User: The target is a bacterial HTH cro/C1-type domain-containing protein.

Target sequence: MSDDVVHNRIAVLRADRRVSRRGLAEALGVHYQTVGYLERGEYAPSLHLALRIARYFDVPVESVFSLEEFPRLT

Starting antibody Fv, with heavy (HC) and light (LC) chains each numbered sequentially: VH: QVQLVQSGAEVKKPGASVKVSCKASGYNVDDSDLHWVRQAPGQGLEWMGRIIFSAGNTKYAPRLQDRVTMTRDTSTSTVYMELSSLRSEDTAVYYCARLIQSGGESKMYWGQGTTVTVSS VL: DVVMTQSPLSLPVTLGQPASISCKSSQSLVDDEGGNILNWFQQRPGQSPRRLIYEASKRSSGVPDRFSGSGSGTDFTLKISRVEAEDVGVYYCMQDLEDPWTFGQGTRLEIK

A model of the two together, with the target as the first chain:
Amino acid sequence: MSDDVVHNRIAVLRADRRVSRRGLAEALGVHYQTVGYLERGEYAPSLHLALRIARYFDVPVESVFSLEEFPRLT
Amino acid sequence: QVQLVQSGAEVKKPGASVKVSCKASGYNVDDSDLHWVRQAPGQGLEWMGRIIFSAGNTKYAPRLQDRVTMTRDTSTSTVYMELSSLRSEDTAVYYCARLIQSGGESKMYWGQGTTVTVSS
Amino acid sequence: DVVMTQSPLSLPVTLGQPASISCKSSQSLVDDEGGNILNWFQQRPGQSPRRLIYEASKRSSGVPDRFSGSGSGTDFTLKISRVEAEDVGVYYCMQDLEDPWTFGQGTRLEIK
Repeated sequence: MSDDVVHNRIAVLRADRRVSRRGLAEALGVHYQTVGYLERGEYAPSLHLALRIARYFDVPVESVFSLEEFPRLT
Repeated sequence: QVQLVQSGAEVKKPGASVKVSCKASGYNVDDSDLHWVRQAPGQGLEWMGRIIFSAGNTKYAPRLQDRVTMTRDTSTSTVYMELSSLRSEDTAVYYCARLIQSGGESKMYWGQGTTVTVSS
Repeated sequence: DVVMTQSPLSLPVTLGQPASISCKSSQSLVDDEGGNILNWFQQRPGQSPRRLIYEASKRSSGVPDRFSGSGSGTDFTLKISRVEAEDVGVYYCMQDLEDPWTFGQGTRLEIK
């Protein structure tokens, strides 16, 4: 169907919080390459992992992952 | 304790297919990736591809992508690698390997290897 | 594909002496966080490979401190400060910065 793409703001949130891919990977218990795969949209995370990422950044899951494109800043 | 246990040795004829399994234990495998690497007798190592366990997403080495298929069974924590249209050049030991980030360290675990012999 | 070239391919060493293995990549292995994405593996006879070094210089847990890695960009070195009998095997460098992962040809270390 037309809504198969999952958009994410992981890289934006990491930059905003000054967190490396390696730092995020450590917090999630995944390899840093897996964080790279997620950021590039090579796969959609499990619901459990998506919720853990949102909790790590202290934002709603919809602020991290969406079927809609995220609004651009300015 | 993390363990990767592979299926036993296989002998195949040219043109056949082989399916090697790799069962993970001692760890939650959800959003981890598992890689396959092979080694022909007396030769170096060749990456074949990887699968992300929870999503089932795959990426294959370009040389092999028309012949290799990786799948998983989430109920048994098992990954499979199937190589079709076998040739004598596919005779090798096939390894599964996984990477995790833990304790500030990248850790890597290997299966024991599965010997596949393709005899003419 | 990134080509990885090891030298030497055969390395006879006297027990207790140092050993050094070179690995060169066809392109830079530096990622966007400044890490050098280069691994060193040891494969003892009849065994699965074992990672010794990751990110060019970081030693894996359980690996003796006589093993060290150095280098950056395209030139990397594995050193064994004092070779022991258990170090016999084949050593591979490998990059996992880009798919496909690619390995060097291997260096066979033997006690002479």

Reply: All structures and outcomes here are computed, not measured, with each effect judged by comparing predicted interfaces.

User: What happens in the first trial, LC Ile37 to Gly with LC Asp99 to Glu?

Reply: LC Ile37 rests against target Tyr32, while LC Asp99 has no stable contact. The pair is a predicted gain and becomes the working design. Gly37 gives up the Tyr32 contact, but Glu99 lies against target Tyr37 and hydrogen-bonds to it. Glutamate's extra reach probably helps, though the mutations are not tested separately.

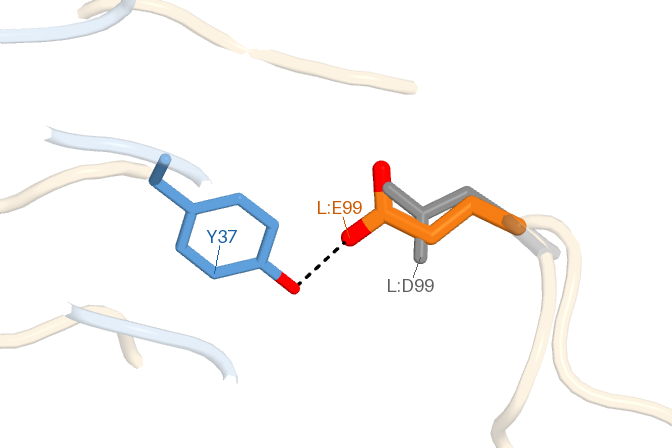
LC Asp99 to Glu beside target Tyr37, with the old side chain gray, the new one orange and the target blue. Dashes in these pictures mark polar contacts in a single prediction; some don't hold up in repeat predictions, and the text doesn't count them.

User: What about HC Asp31 to Trp with LC Glu33 to Lys?

Reply: HC Asp31 hydrogen-bonds to target Ser46 and touches Leu49. LC Glu33 lies along target Ser20 and Arg21, bonds to the backbone of Arg21 and Arg22, and forms a salt bridge with Arg22. This variant ranks far lower. It cannot be placed confidently, so charge repulsion at the lysine and crowding at the tryptophan are only guesses.

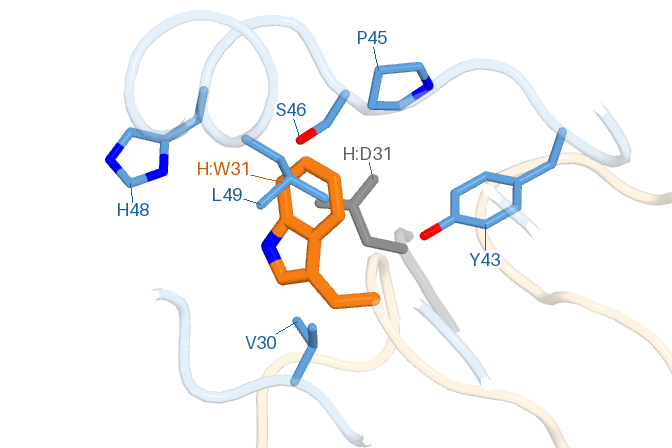
HC Asp31 to Trp, overlaid on the earlier pose, near target Tyr43, Ser46 and Leu49.

User: And HC Glu105 to Arg with LC Glu33 to Asp?

Reply: HC Glu105 has no lasting contact, whereas LC Glu33 holds target Ser20 through Arg22. The result scores below the working design. Arg105 finds no partner, and Asp33 keeps the backbone bonds but loses the Arg22 salt bridge. HC Gln101 also loses a hydrogen bond to target Glu26. The shorter acid may struggle to reach backbone and charge together.

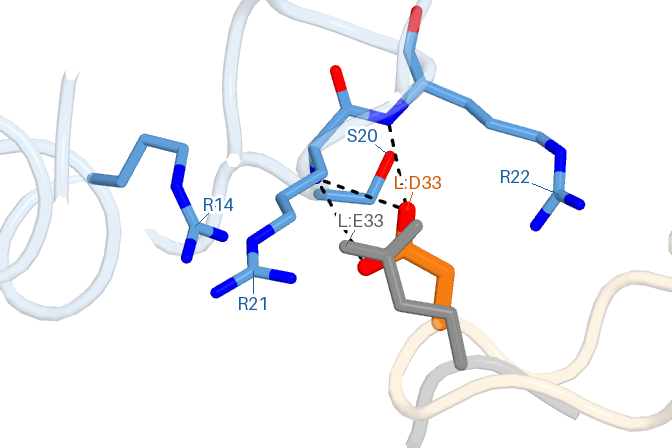
LC Glu33 to Asp beside target Arg14, Ser20, Arg21 and Arg22.

User: How does HC Gly104 to His fare?

Reply: The glycine's backbone hydrogen-bonds to target Glu26. The ranking is essentially unchanged, and glycine stays. His104 touches Glu26 and bonds to it, while HC Gln101 loses its bond there, suggesting an even trade.

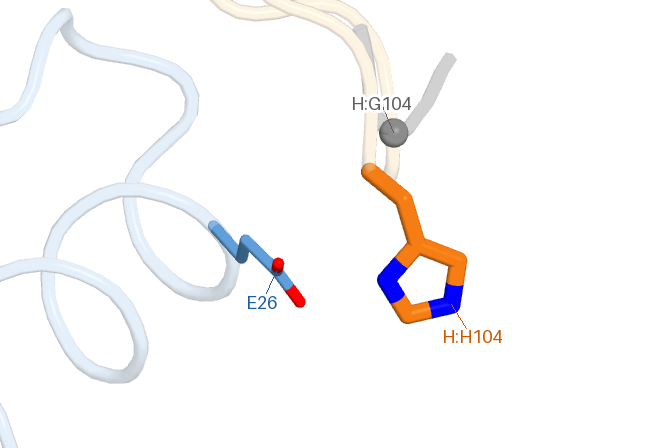
HC Gly104 to His beside target Glu26.

User: What comes of HC Ala55 to Asp with HC Ile100 to Tyr?

Reply: HC Ala55 sits against target Tyr43, and HC Ile100 has no regular partner. This is a better predicted binder, and both mutations carry forward. Asp55 keeps the Tyr43 contact and adds a hydrogen bond to the backbone of target Ala44, while Tyr100 only grazes target His31. HC Asp31 gains a bond to Tyr43, although HC Gln101 lets go of target Glu26 and Gly29. Added bonding around the Tyr43 loop is a plausible cause, but neither mutation can take sole credit.

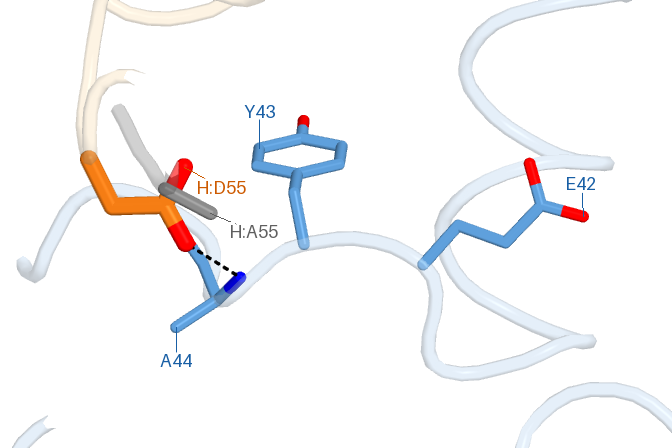
HC Ala55 to Asp beside target Glu42, Tyr43 and Ala44.

User: What about LC Asp31 to Arg with LC Glu33 to Asp?

Reply: Both original acids pair with target Arg22, and in the working design Glu33 also pairs with Arg14. The trial is a predicted loss. Arg31 meets target Tyr32 and hydrogen-bonds to it, while Asp33 retains only the Arg22 salt bridge. LC Lys58 also ends up near Arg22's like charge. The new tyrosine contact apparently cannot offset a reduced hold on this basic patch.

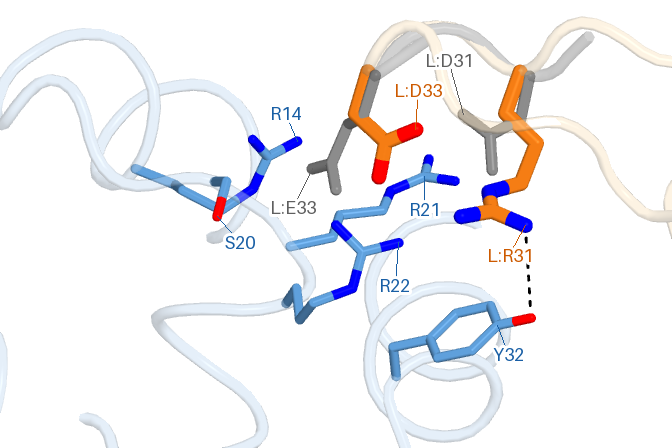
LC Asp31 to Arg and LC Glu33 to Asp near target Arg14, Arg21, Arg22 and Tyr32.

User: And HC Asp31 to Asn with LC Asp96 to Glu?

Reply: HC Asp31 bonds to target Tyr43 and Ser46, and LC Asp96 to target Gln33. The variant ranks lower. The pose shifts, leaving Asn31 against target Gly29 and Glu96 just brushing target His31 through Gln33. HC Arg50 loses its salt bridge to target Glu42. Even these conservative changes may upset a precise hydrogen-bond geometry, though their effects cannot be separated.

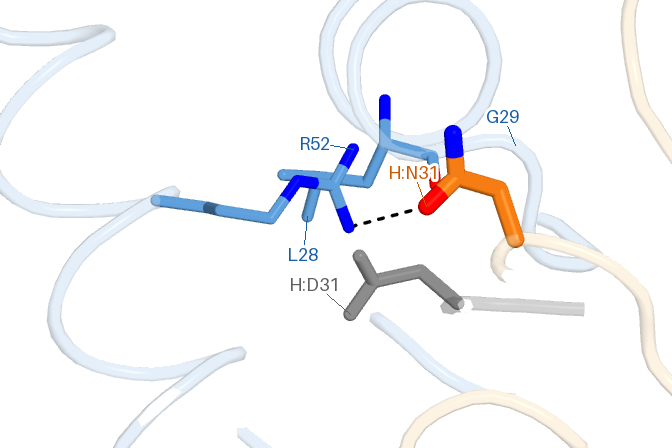
HC Asp31 to Asn near target Leu28, Gly29 and Arg52, with the old binder overlaid on the new pose.

User: How about HC Asp33 to Tyr with HC Gly104 to Pro?

Reply: HC Asp33 rests on target Tyr37, and the HC Gly104 backbone bonds to target Glu26. The predicted loss is large. Tyr33 bonds to target Thr34 instead, and Pro104 has no stable contact. HC Arg50 and Ile52 leave Tyr37, and the salt bridge to target Glu42 breaks. The bulky ring may displace its neighbours, while proline lacks the backbone NH that probably served Glu26.

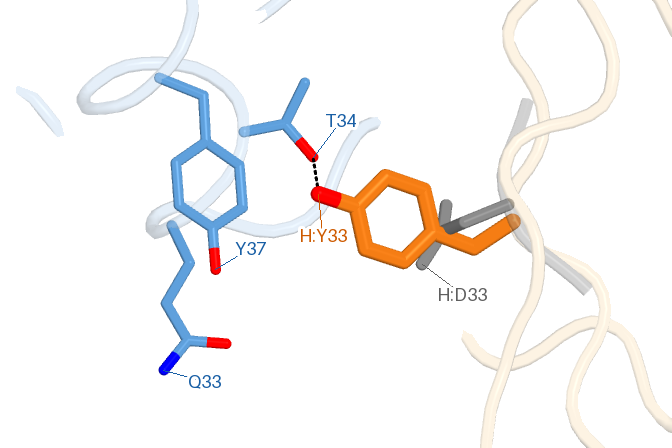
HC Asp33 to Tyr near target Gln33, Thr34 and Tyr37, with the old binder overlaid on the new pose.

User: What does LC Glu33 to Leu do alone?

Reply: The glutamate pairs with target Arg14 and Arg22 and bonds to the backbone of Arg21 and Arg22. Leucine scores far below it. The new side chain merely leans on target Val19 and Ser20, with those polar links gone. This points to a need for the carboxylate, which a hydrophobic group of similar size cannot replace.

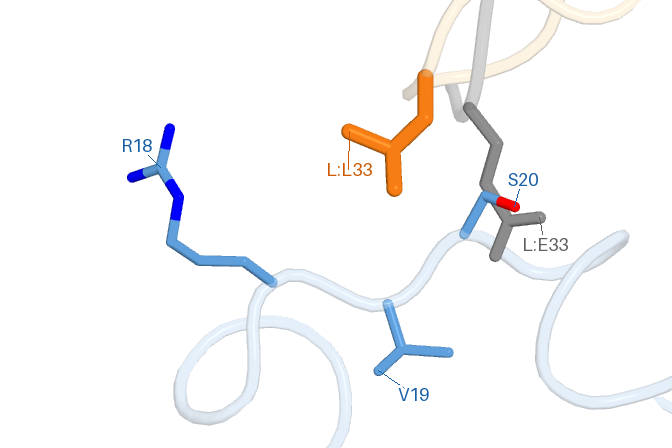
LC Glu33 to Leu near target Arg18, Val19 and Ser20, with the old binder overlaid on the new pose.

User: And HC Leu99 to Tyr together with LC Glu33 to Leu?

Reply: HC Leu99 touches target His31, and LC Glu33 holds the arginine patch. This is a much poorer predicted binder than the working design. Tyr99 contacts target His31 and Gln33, while Leu33 touches only Ser20. Losing the glutamate could explain the result, so the tyrosine's own effect is unclear.

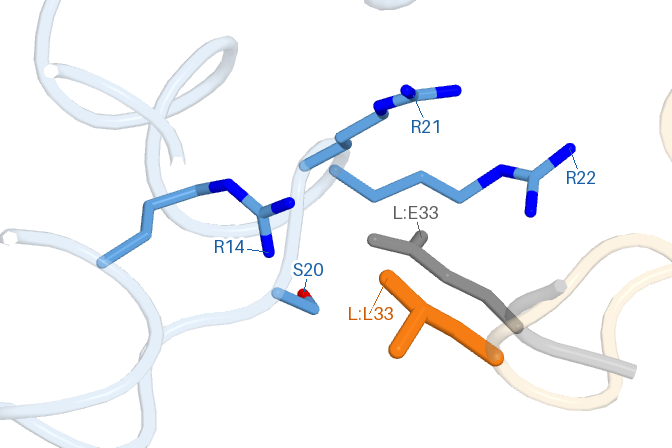
LC Glu33 to Leu beside target Arg14, Ser20, Arg21 and Arg22.

User: What happens with HC Asp55 to Trp?

Reply: HC Asp55 lies against target Tyr43 and bonds to the Ala44 backbone. Tryptophan ranks lower. It touches Ala44 without that bond, and HC Asp33, Arg50 and Ile52 all lose contact with target Tyr37. Its bulk seems to disturb the neighbouring fit.

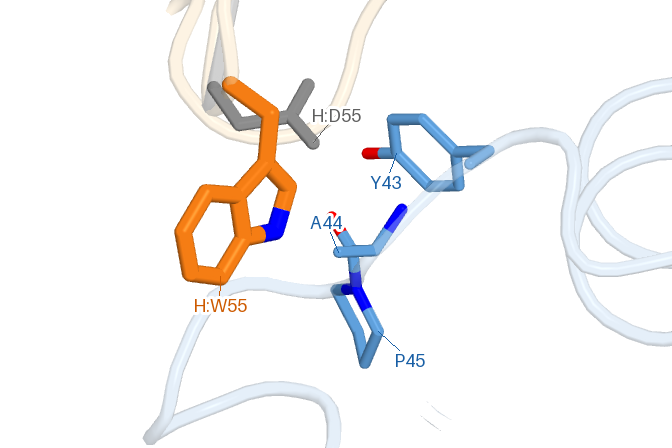
HC Asp55 to Trp beside target Tyr43, Ala44 and Pro45.

User: What about HC Asp31 to Leu with LC Glu99 to Leu?

Reply: HC Asp31 bonds to target Tyr43 and Ser46, while LC Glu99 bonds to target Tyr37 near the like charge of Glu42. Together the mutations give a predicted loss. Leu31 settles against target Val30, Leu99 hardly reaches Tyr37, and HC Arg50 loses its salt bridge. The missing hydrogen bonds probably outweigh any relief from charge repulsion.

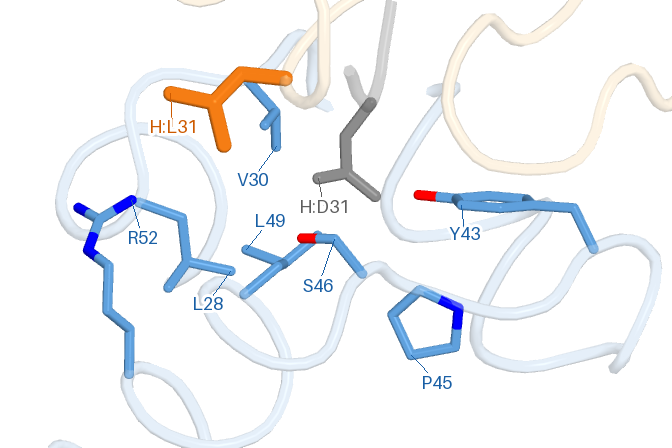
HC Asp31 to Leu near target Val30, Tyr43, Ser46 and Leu49.

User: And HC Asp31 to Phe with LC Asp31 to Trp?

Reply: The HC aspartate bonds to target Tyr43 and Ser46, and the LC aspartate pairs with target Arg22. The variant scores far below the working design. No reliable arrangement emerges, so contacts cannot explain the result, though large aromatics may suit these polar sites poorly.

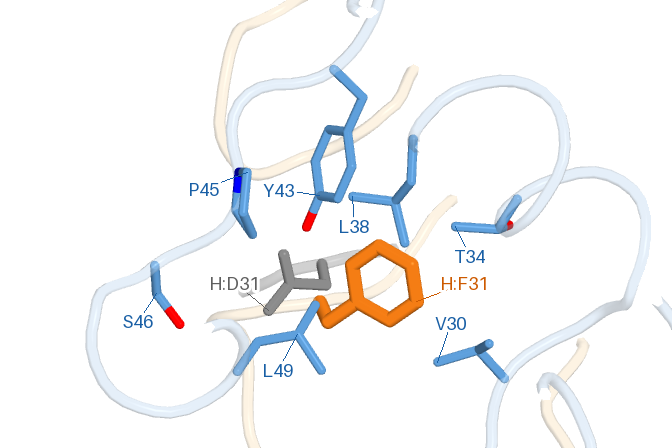
HC Asp31 to Phe near target Val30, Tyr43, Ser46 and Leu49.

User: How do HC Asp31 to Pro and HC Gly104 to Thr fare?

Reply: HC Asp31 engages target Tyr43, Ser46 and Leu49, and HC Gly104 bonds to target Glu26. The pair makes a poorer predicted binder. In a shifted pose, Pro31 touches target Gly29, Thr104 skims target Arg22, and HC Arg50 leaves Tyr37 and Glu42. Losing the hydrogen bonds at either position may let the antibody slide.

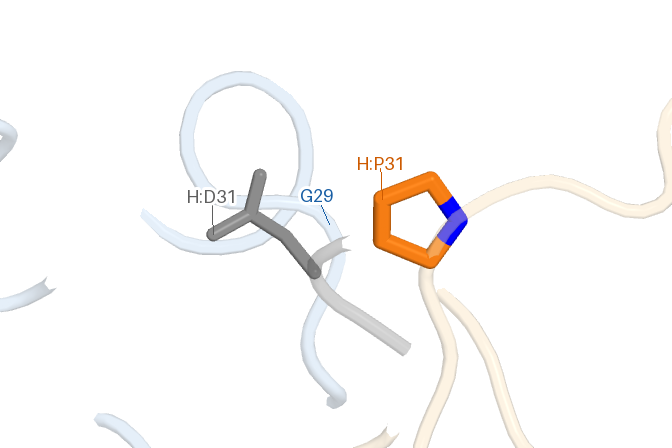
HC Asp31 to Pro near target Gly29, with the old binder overlaid on the new pose.

User: What does HC Asp33 to Ala do?

Reply: HC Asp33 rests on target Tyr37 without a steady hydrogen bond. Alanine ranks higher and joins the working design. It keeps the Tyr37 contact, while the HC Asp31 backbone gains a bond to target Thr34 and HC Gln101 meets target His31. A small nonpolar group probably avoids the cost of burying a charge, without the crowding suspected for tyrosine.

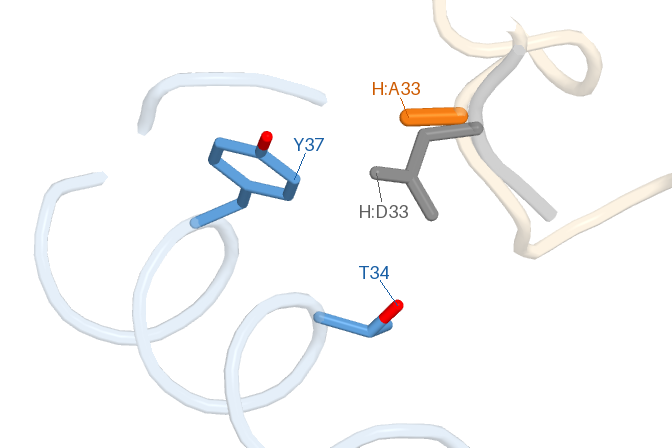
HC Asp33 to Ala beside target Thr34 and Tyr37.

User: Which design is best overall?

Reply: It combines LC Ile37 to Gly, LC Asp99 to Glu, HC Ala55 to Asp, HC Ile100 to Tyr and HC Asp33 to Ala. It ranks far above the start, with moderate confidence in its predicted interface.

Final sequence: VH: QVQLVQSGAEVKKPGASVKVSCKASGYNVDDSALHWVRQAPGQGLEWMGRIIFSDGNTKYAPRLQDRVTMTRDTSTSTVYMELSSLRSEDTAVYYCARLYQSGGESKMYWGQGTTVTVSS VL: DVVMTQSPLSLPVTLGQPASISCKSSQSLVDDEGGNGLNWFQQRPGQSPRRLIYEASKRSSGVPDRFSGSGSGTDFTLKISRVEAEDVGVYYCMQDLEEPWTFGQGTRLEIK

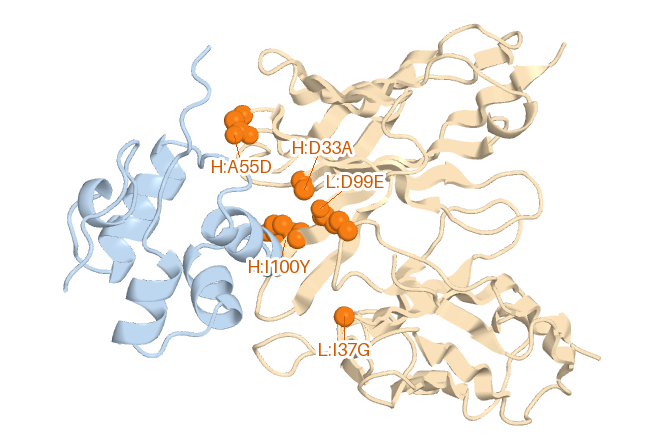
The final complex, with the target pale blue, the binder pale orange and side chains that differ from the start as orange spheres.

User: What does this target want from a binder?

Reply: The predictions favor acids at LC positions 31 to 33, facing target Arg14, Arg21 and Arg22. LC Glu33 has the clearest support, apparently because it reaches both charges and backbone.

Along the target loop from Glu42 to Ser46, they favor compact hydrogen-bonding residues, HC Asp31 and Asp55, and an intact salt bridge from HC Arg50. Every replacement of HC Asp31 ranks lower, although always alongside another mutation. Around target Tyr37, they favor a small, uncharged HC Ala33 and, less certainly, the longer acid LC Glu99. HC position 104 accepts glycine or histidine, both of which bond to target Glu26.

The predictions argue against shortening or removing the LC Glu33 acid, placing bulky aromatics at HC position 55 and probably HC positions 31 and 33, and trading polar links for hydrophobic contact alone.